Fitting a nanobody to a mixed polar and nonpolar site on an ASCH domain protein

A surface that mixes hydrocarbon, charge and exposed backbone poses a chemical problem: a binder must cover the nonpolar parts without stripping water from polar groups that it cannot pair. The target here, an ASCH domain-containing protein from Stenotrophomonas, presents such a site. In one of its loops, tryptophan, leucine and valine lie alongside an arginine and a glycine.

Target sequence: MDGHRALSRRPLSAQRQQRRAATQGKTMVATDANASALPILGFAEPVFAAGRNTSVRRGTRWLGVMRVRLQLADGQLSAALPLQTRLCRFDQLSDAELAFEHDPACRTRAGLLATLQRHYPGFAPGEWVTVCDFWLD

Starting nanobody sequence: EVQLVESGGGLVQPGGSLTLSCAASGSISSFNILAWYRQAPGKKRELVAGILINGRIQYMDSVKGRFTISRDNAKNSVYLQMNSLRAEDTAVYYCAASGFSPGEYREYWGQGTLVTVSS

In silico complex, binder last:
């Protein structure tokens, strides 16, 4: 599964403008079927395992994002789900930390480097990455 | 729309200290990240320190123990206390606020403030 063909290129398939979700005591938009309310974590081949799934993203764009919808194989979006993120130097990732990468080629640091360099020309091992984890039933 | 304005940069000797301030024109409480970045001549811009919406703070390794990031939501301000400054800390420092607003990623950047550490 290619978990790195992300939203990095598109500004948003944003036929969803924010509905005016100014609710009393809340600035959160509704969590209903309005898919534009949450960030969309994109995958070229969104094949996932039950349980933990890991996706490593260049830089800090996803750092601190706590809820997402996943872009699925048929172009549909998943239900909203929690995202855990942490910042890491790429060259300090261990294979143990990558064991749950949805793409088998990315379950080693060398394989992940090749994938990131394919998606991001000029990516270097000293760069910061955001390790994103999410859990599926 | 939020505007960010940095201040506090200047010339300082090695071992010295500076406090950078970032004033925002609006609320900073809902951003996923409030951060300081820096860019030295000929180098890529790099994250120095950030405050995440869940309250966690991140520092680049070379500034840990020397720099402290903080925020004051009532004043819509972010600060960077820089101690034990070294020549390699010389850079333009940028305040940034970023996150997703209904599915759309947005970033706001200040104009930058120059810090020069010179012996």
């Amino acid at each position: 599964m290619d978990g790195h063909r992300a939203l990095s290129r598109r500004p948003l398939s944003a036929q969803r403008q924010q509905r005016r979700a100014a609710t009393q005591g809340k600035t959160m938009v509704a969590t209903d079927a309005n898919a534009s309310a949450l960030p969309i974590l994109g995958f070229a081949e969104p094949v996932f395992a039950a349980g933990r799934n890991t996706s490593v993203r260049r830089g800090t764009r996803w750092l601190g994002v706590m809820r997402v919808r996943l872009q699925l194989a048929d172009g549909q979006l998943s239900a909203a789900l929690p995202l855990q993120t942490r910042l890491c130097r790429f060259d300090q990732l261990s294979d143990a930390e990558l064991a749950f990468e949805h793409d088998p080629a990315c379950r080693t640091r060398a394989g992940l480097l090749a994938t990131l360099q394919r998606h991001y020309p000029g990516f270097a091992p000293g760069e910061w990455v955001t390790v994103c984890d999410f859990w599926l039933d | 729309e939020v505007q960010l304005v940095e201040s506090g940069g200047g010339l300082v000797q090695p071992g010295g200290s500076l406090t950078l301030s970032c004033a925002a024109s609006g609320s900073i409480s809902s951003f996923n990240i409030l951060a300081w970045y820096r860019q030295a001549p000929g180098k890529k811009r790099e994250l120095v320190a950030g405050i995440l919406i869940n309250g966690r703070i991140q520092y680049m390794d070379s500034v840990k123990g020397r720099f402290t990031i903080s925020r004051d939501n009532a004043k819509n301000s972010v600060y960077l206390q820089m101690n034990s400054l070294r020549a390699e800390d010389t850079a333009v420092y940028y305040c940034a606020a970023s996150g997703f607003s209904p599915g759309e990623y947005r970033e706001y950047w200040g104009q930058g403030t120059l810090v020069t550490v010179s012996s």

Residues are numbered sequentially along each chain, without an antibody numbering scheme. The site comprises the target loop from T60 to M66, the stretch from S36 to P39, and strand residues including L87 and W128. Each candidate is made from the baseline, the best design so far, and is compared with it. All structures and effects on binding are computed, so they are plausible estimates rather than measurements.

1. The mutation L52->T, in CDR2, is predicted to diminish binding sharply. Binder L52 rests against target L63 in the starting design, whereas the threonine variant cannot be placed reliably on the target. Threonine is shorter and carries a hydroxyl, which probably makes it a poorer partner for a leucine side chain. The starting design remains the baseline.

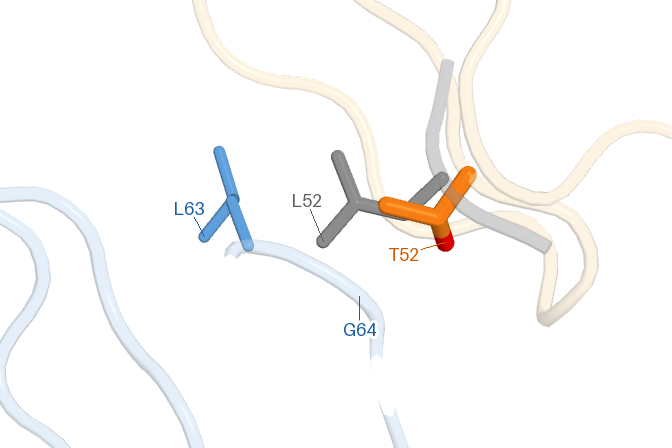
L52->T is laid onto the baseline pose near target L63 and G64, with the old side chain gray, the new one orange and target residues blue. In every panel, a dashed line is a polar contact in that particular model; the discussion ignores those that don't recur across predictions.

2. Two CDR3 mutations, F100->G/Y105->P, are together predicted to diminish binding greatly. In the baseline, binder F100 lies against target P39, R61, W62 and V65, and binder Y105 also leans on R61. The candidate has no dependable pose and is dropped. Losing the rings removes contact surface, and glycine and proline may also reshape the loop, but the two effects cannot be separated, nor the two mutations.

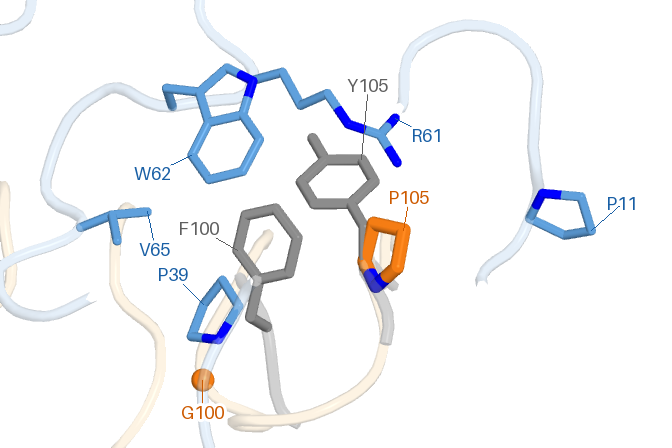
F100->G/Y105->P is laid onto the baseline pose beside target P39, R61, W62 and V65.

3. In CDR1, I33->L is predicted to boost binding. The isoleucine only grazes target T60 and L63, while the leucine settles against L63. Elsewhere, binder N54 gains contact with target M66, and binder M60 with target W128. Since the two side chains are isomers, the benefit probably comes from shape, with the branch sitting one carbon farther from the backbone. This candidate becomes the baseline.

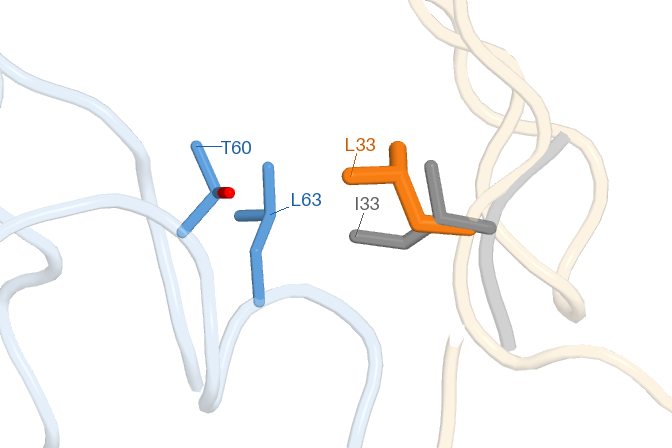
I33->L is shown with target T60 and L63.

4. At the neighboring position, N32->L is predicted to diminish binding severely. Binder N32 lies against target G64 and V65 in the baseline, and in the starting design it hydrogen-bonds to the G64 backbone. Leucine yields no convincing complex and is not kept. A small amide likely suits this exposed backbone better than a hydrocarbon that cannot form hydrogen bonds.

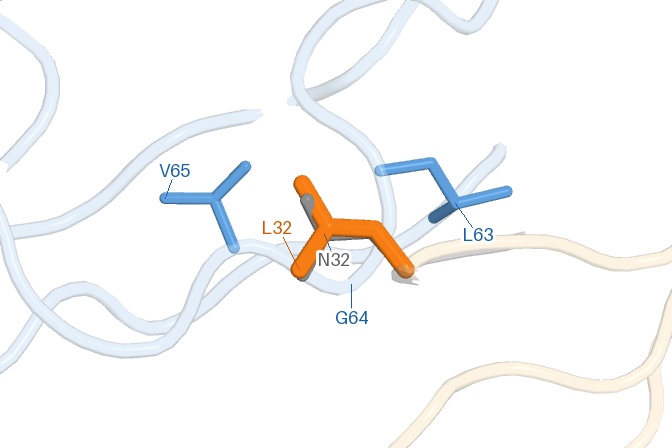
N32->L is laid onto the baseline pose near target L63, G64 and V65.

5. Shortening a CDR3 side chain with E104->D is predicted to diminish binding by a wide margin. Binder E104 has no persistent partner on the target, yet with aspartate the placement of the whole nanobody becomes uncertain. The charge is the same, and the contacts do not explain the result. The baseline keeps E104.

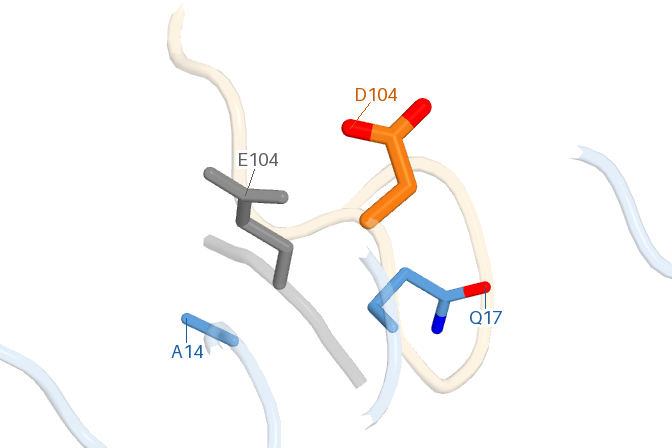
E104->D is laid onto the baseline pose, with target A14 and Q17 drawn.

6. The pair L33->F/F100->Y, spanning CDR1 and CDR3, is predicted to diminish binding. Binder F33 touches target T60 as well as L63. Binder Y100 keeps target P39 and V65, but loses W62 and exchanges packing against R61 for a hydrogen bond. The nanobody shifts, parting binder N54 from target M66 and taking binder K44 away from both its salt bridge with target E127 and the like charge of target R58. Either enlarged side chain could be responsible, and neither is carried forward.

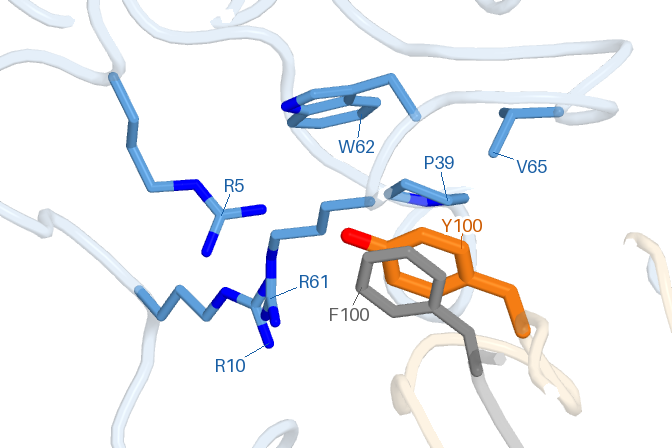
F100->Y is shown with target P39, R61, W62 and V65.

7. With P102->T/E104->F in CDR3, predicted binding is essentially unchanged. Threonine at binder position 102 skims target A37 just as proline does, and phenylalanine at 104 finds no more of a lasting partner than glutamate. Added hydrophobic surface presumably earns nothing when it has nothing to cover. The baseline stands.

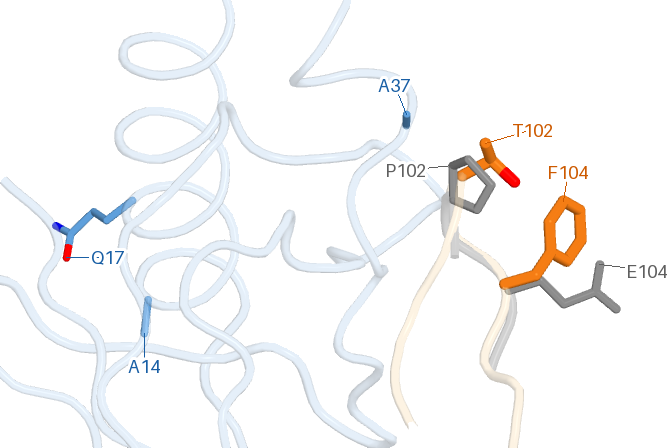
P102->T/E104->F is shown with target A14, Q17 and A37.

8. Back in CDR2, L52->V is predicted to boost binding greatly. Leucine touches target L63 and G64, whereas valine keeps only L63, and the adjacent binder I53 now meets G64. Binder N54 leaves target M66, and binder K44 moves away from target E127 and R58, so its salt bridge appears dispensable. A more compact nonpolar side chain may let CDR2 seat better against the target loop. The new baseline carries L33 and V52.

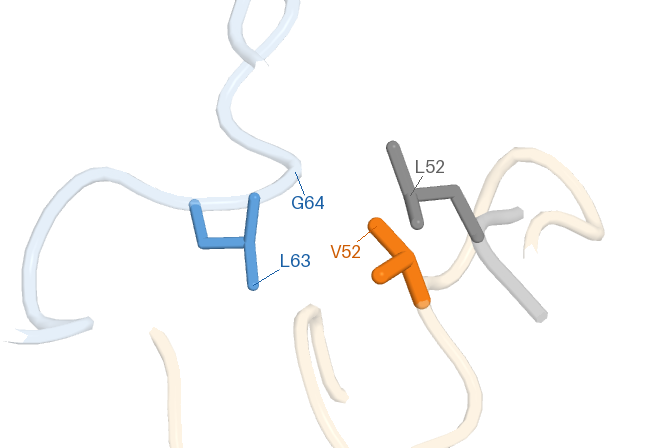
L52->V is shown with target L63 and G64.

9. The CDR3 mutation F100->K is predicted to diminish binding drastically. It removes the ring that sits among target P39, R61, W62 and V65, and no trustworthy pose remains. Lysine would bring a flexible, positively charged chain into a largely nonpolar patch beside an arginine, probably costing packing and adding repulsion. This single mutation shows that position 100 matters in its own right, and F100 stays.

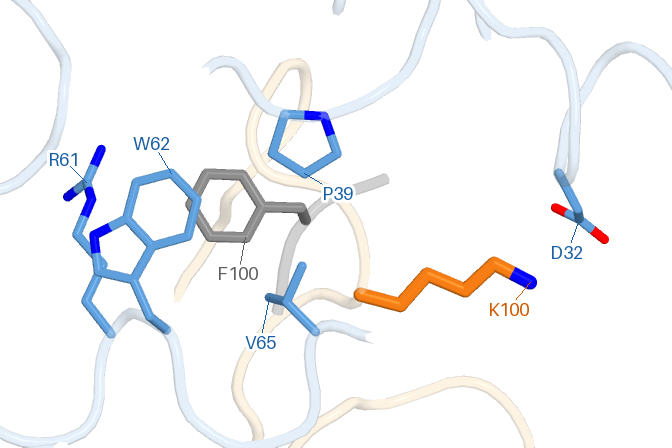
F100->K is laid onto the baseline pose among target P39, R61, W62 and V65.

10. Farther along CDR3, Y105->E is predicted to diminish binding steeply. Binder Y105 lies against target R61, and although glutamate could in principle pair with that arginine, the candidate adopts no well-defined position on the target. The likely inference is that this contact depends on the broad face of a ring, for which an opposite charge is no substitute. The baseline retains Y105.

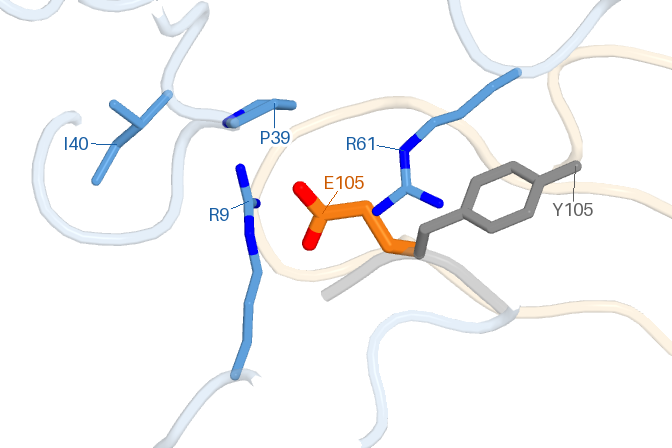
Y105->E is laid onto the baseline pose near target P39, I40 and R61.

11. The CDR2 mutation V52->T is predicted to diminish binding. Threonine still reaches target L63 and also touches G64, while binder I53 moves from target G64 to M66 and binder N32 adds contact with target V65. Valine and threonine are nearly the same shape, so the loss points to the cost of a hydroxyl replacing a methyl beside L63. A defined pose survives here, unlike in candidate 1, perhaps because binder L33 now supports it. Valine is retained.

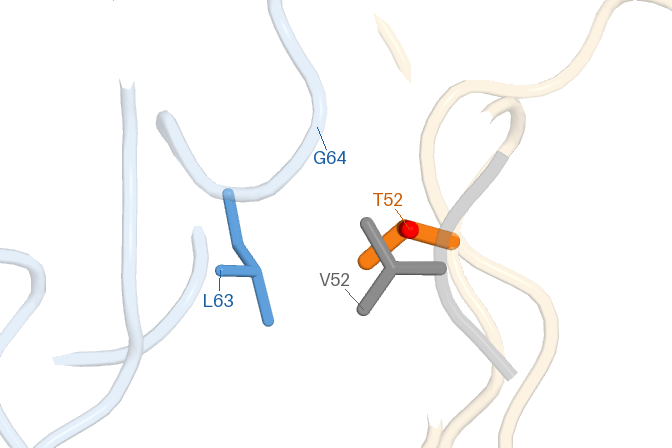
V52->T is shown with target L63 and G64.

12. In CDR1, N32->P is predicted to diminish binding heavily. In this baseline, binder N32 both touches target G64 and hydrogen-bonds to its backbone. Proline cannot supply that side-chain bond and may bend CDR1, and the candidate gives no reliable complex. Together with the leucine result, this suggests a need for the polar amide, and N32 stays.

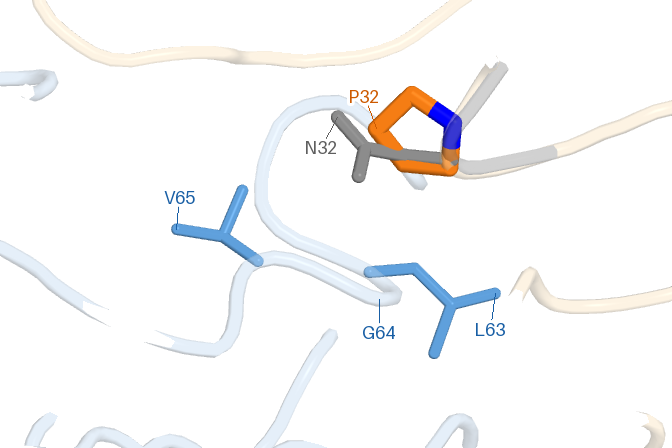
N32->P is laid onto the baseline pose beside target L63, G64 and V65.

13. The combination Q58->F/P102->G, in CDR2 and CDR3, is predicted to boost binding. Binder Q58 contacts target L87 alone, while F58 spans target L63 and L87. Binder G102 brushes target S36 and A37, where proline brushes only A37. An aromatic ring joining the leucines is a plausible source of the gain, but glycine may also relax CDR3, and neither mutation is tested alone. Both pass into the baseline.

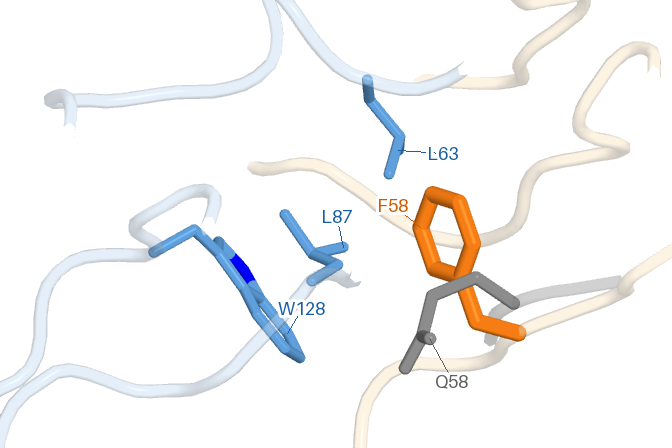
Q58->F is shown with target L63, L87 and W128.

14. The CDR3 pair G102->E/E104->D is predicted to leave binding about the same, and is not adopted. Binder E102 makes only glancing contact with target A37, and position 104 has no consistent partner before or after. The aspartate that is so costly in candidate 5 is tolerated here, so its effect seems to depend on the surrounding sequence.

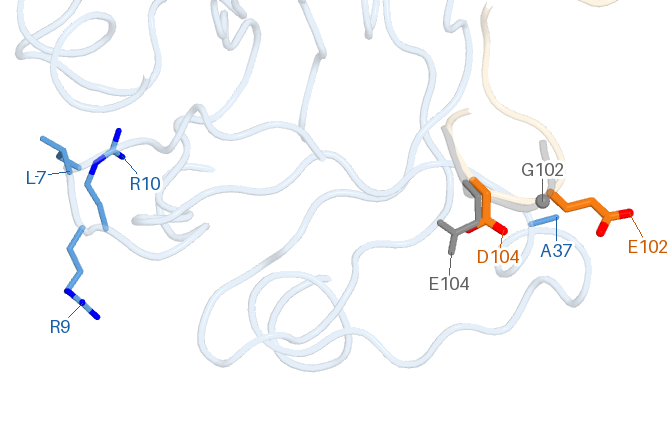
G102->E/E104->D is shown with target L7, R9, R10 and A37.

15. On its own, G102->Q makes no appreciable difference to predicted binding. Glutamine lightly touches target N34 and A37, much as glycine touches S36 and A37. Binder position 102 appears to lie at the rim of the interface, where the flexibility of glycine is not required. The baseline keeps G102.

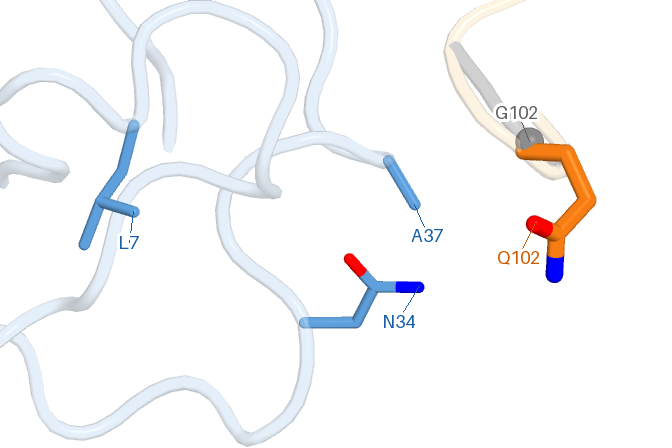
G102->Q is shown with target L7, N34 and A37.

16. In CDR2, R56->K is predicted to hold binding roughly level. Binder R56 hydrogen-bonds to the backbone of target T85 in the starting design, but in the present baseline it merely grazes target R86. Lysine keeps the positive charge and makes no stable contact, so there is apparently little to lose. The baseline is unchanged.

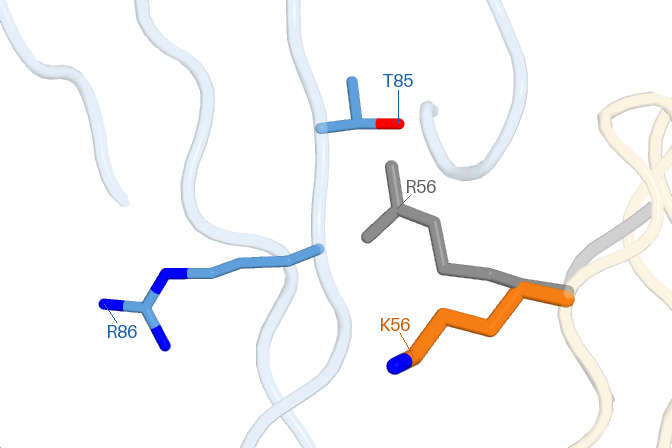
R56->K is shown with target T85 and R86.

17. At the same position, R56->H leaves predicted binding much as it is. Histidine gives up the faint contact with target R86 and forms no lasting replacement. Because it is shorter than arginine and mostly neutral, neither length nor positive charge seems important at binder position 56. The baseline retains arginine.

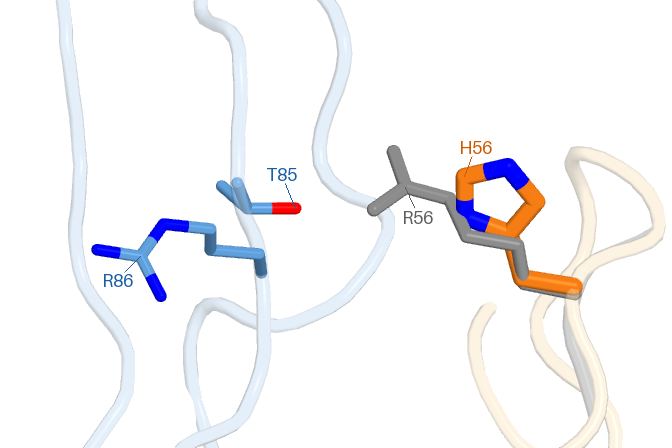
R56->H is shown with target T85 and R86.

The best design overall is candidate 13, which carries I33->L/L52->V/Q58->F/P102->G. It is predicted to bind far better than the starting nanobody, and its interface is modelled with confidence.

Final nanobody sequence: EVQLVESGGGLVQPGGSLTLSCAASGSISSFNLLAWYRQAPGKKRELVAGIVINGRIFYMDSVKGRFTISRDNAKNSVYLQMNSLRAEDTAVYYCAASGFSGGEYREYWGQGTLVTVSS

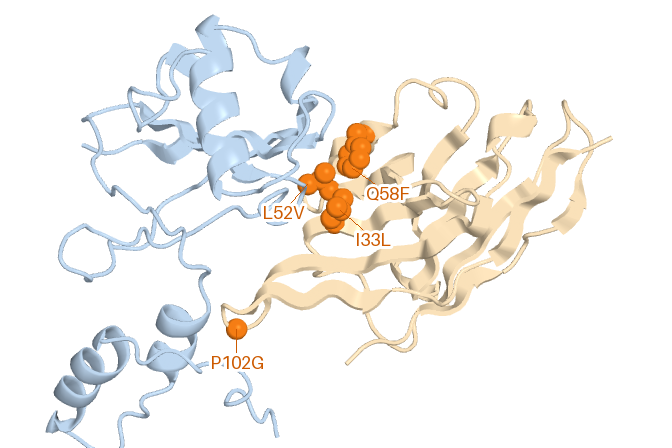
The whole final complex is shown with the target pale blue, the binder pale orange and the side chains that differ from the start as orange spheres.

The predictions favor a binder that surrounds target L63 with well-fitted nonpolar side chains: leucine at binder position 33, compact valine at 52 and, probably, phenylalanine at 58, which also reaches target L87. They favor aromatic rings in CDR3, with binder F100 against target P39, R61, W62 and V65 and binder Y105 against R61. At binder position 32 they favor asparagine, which hydrogen-bonds to the backbone of target G64. The modelled interface is completed by binder I53 on target G64, binder framework residue L47 on target W128, and a hydrogen bond between the backbones of binder G103 and target A37.

The same predictions argue against a hydroxyl at binder position 52, leucine or proline at 32, charged replacements for the rings at 100 and 105, and enlarging 33 and 100 together. Positions 56 and 102 accept varied side chains, while 104 calls for caution because aspartate is tolerated in only one of the two backgrounds tried. The preferred binder fits hydrocarbon closely to the target's leucines and offers a polar partner to the backbone of its loop.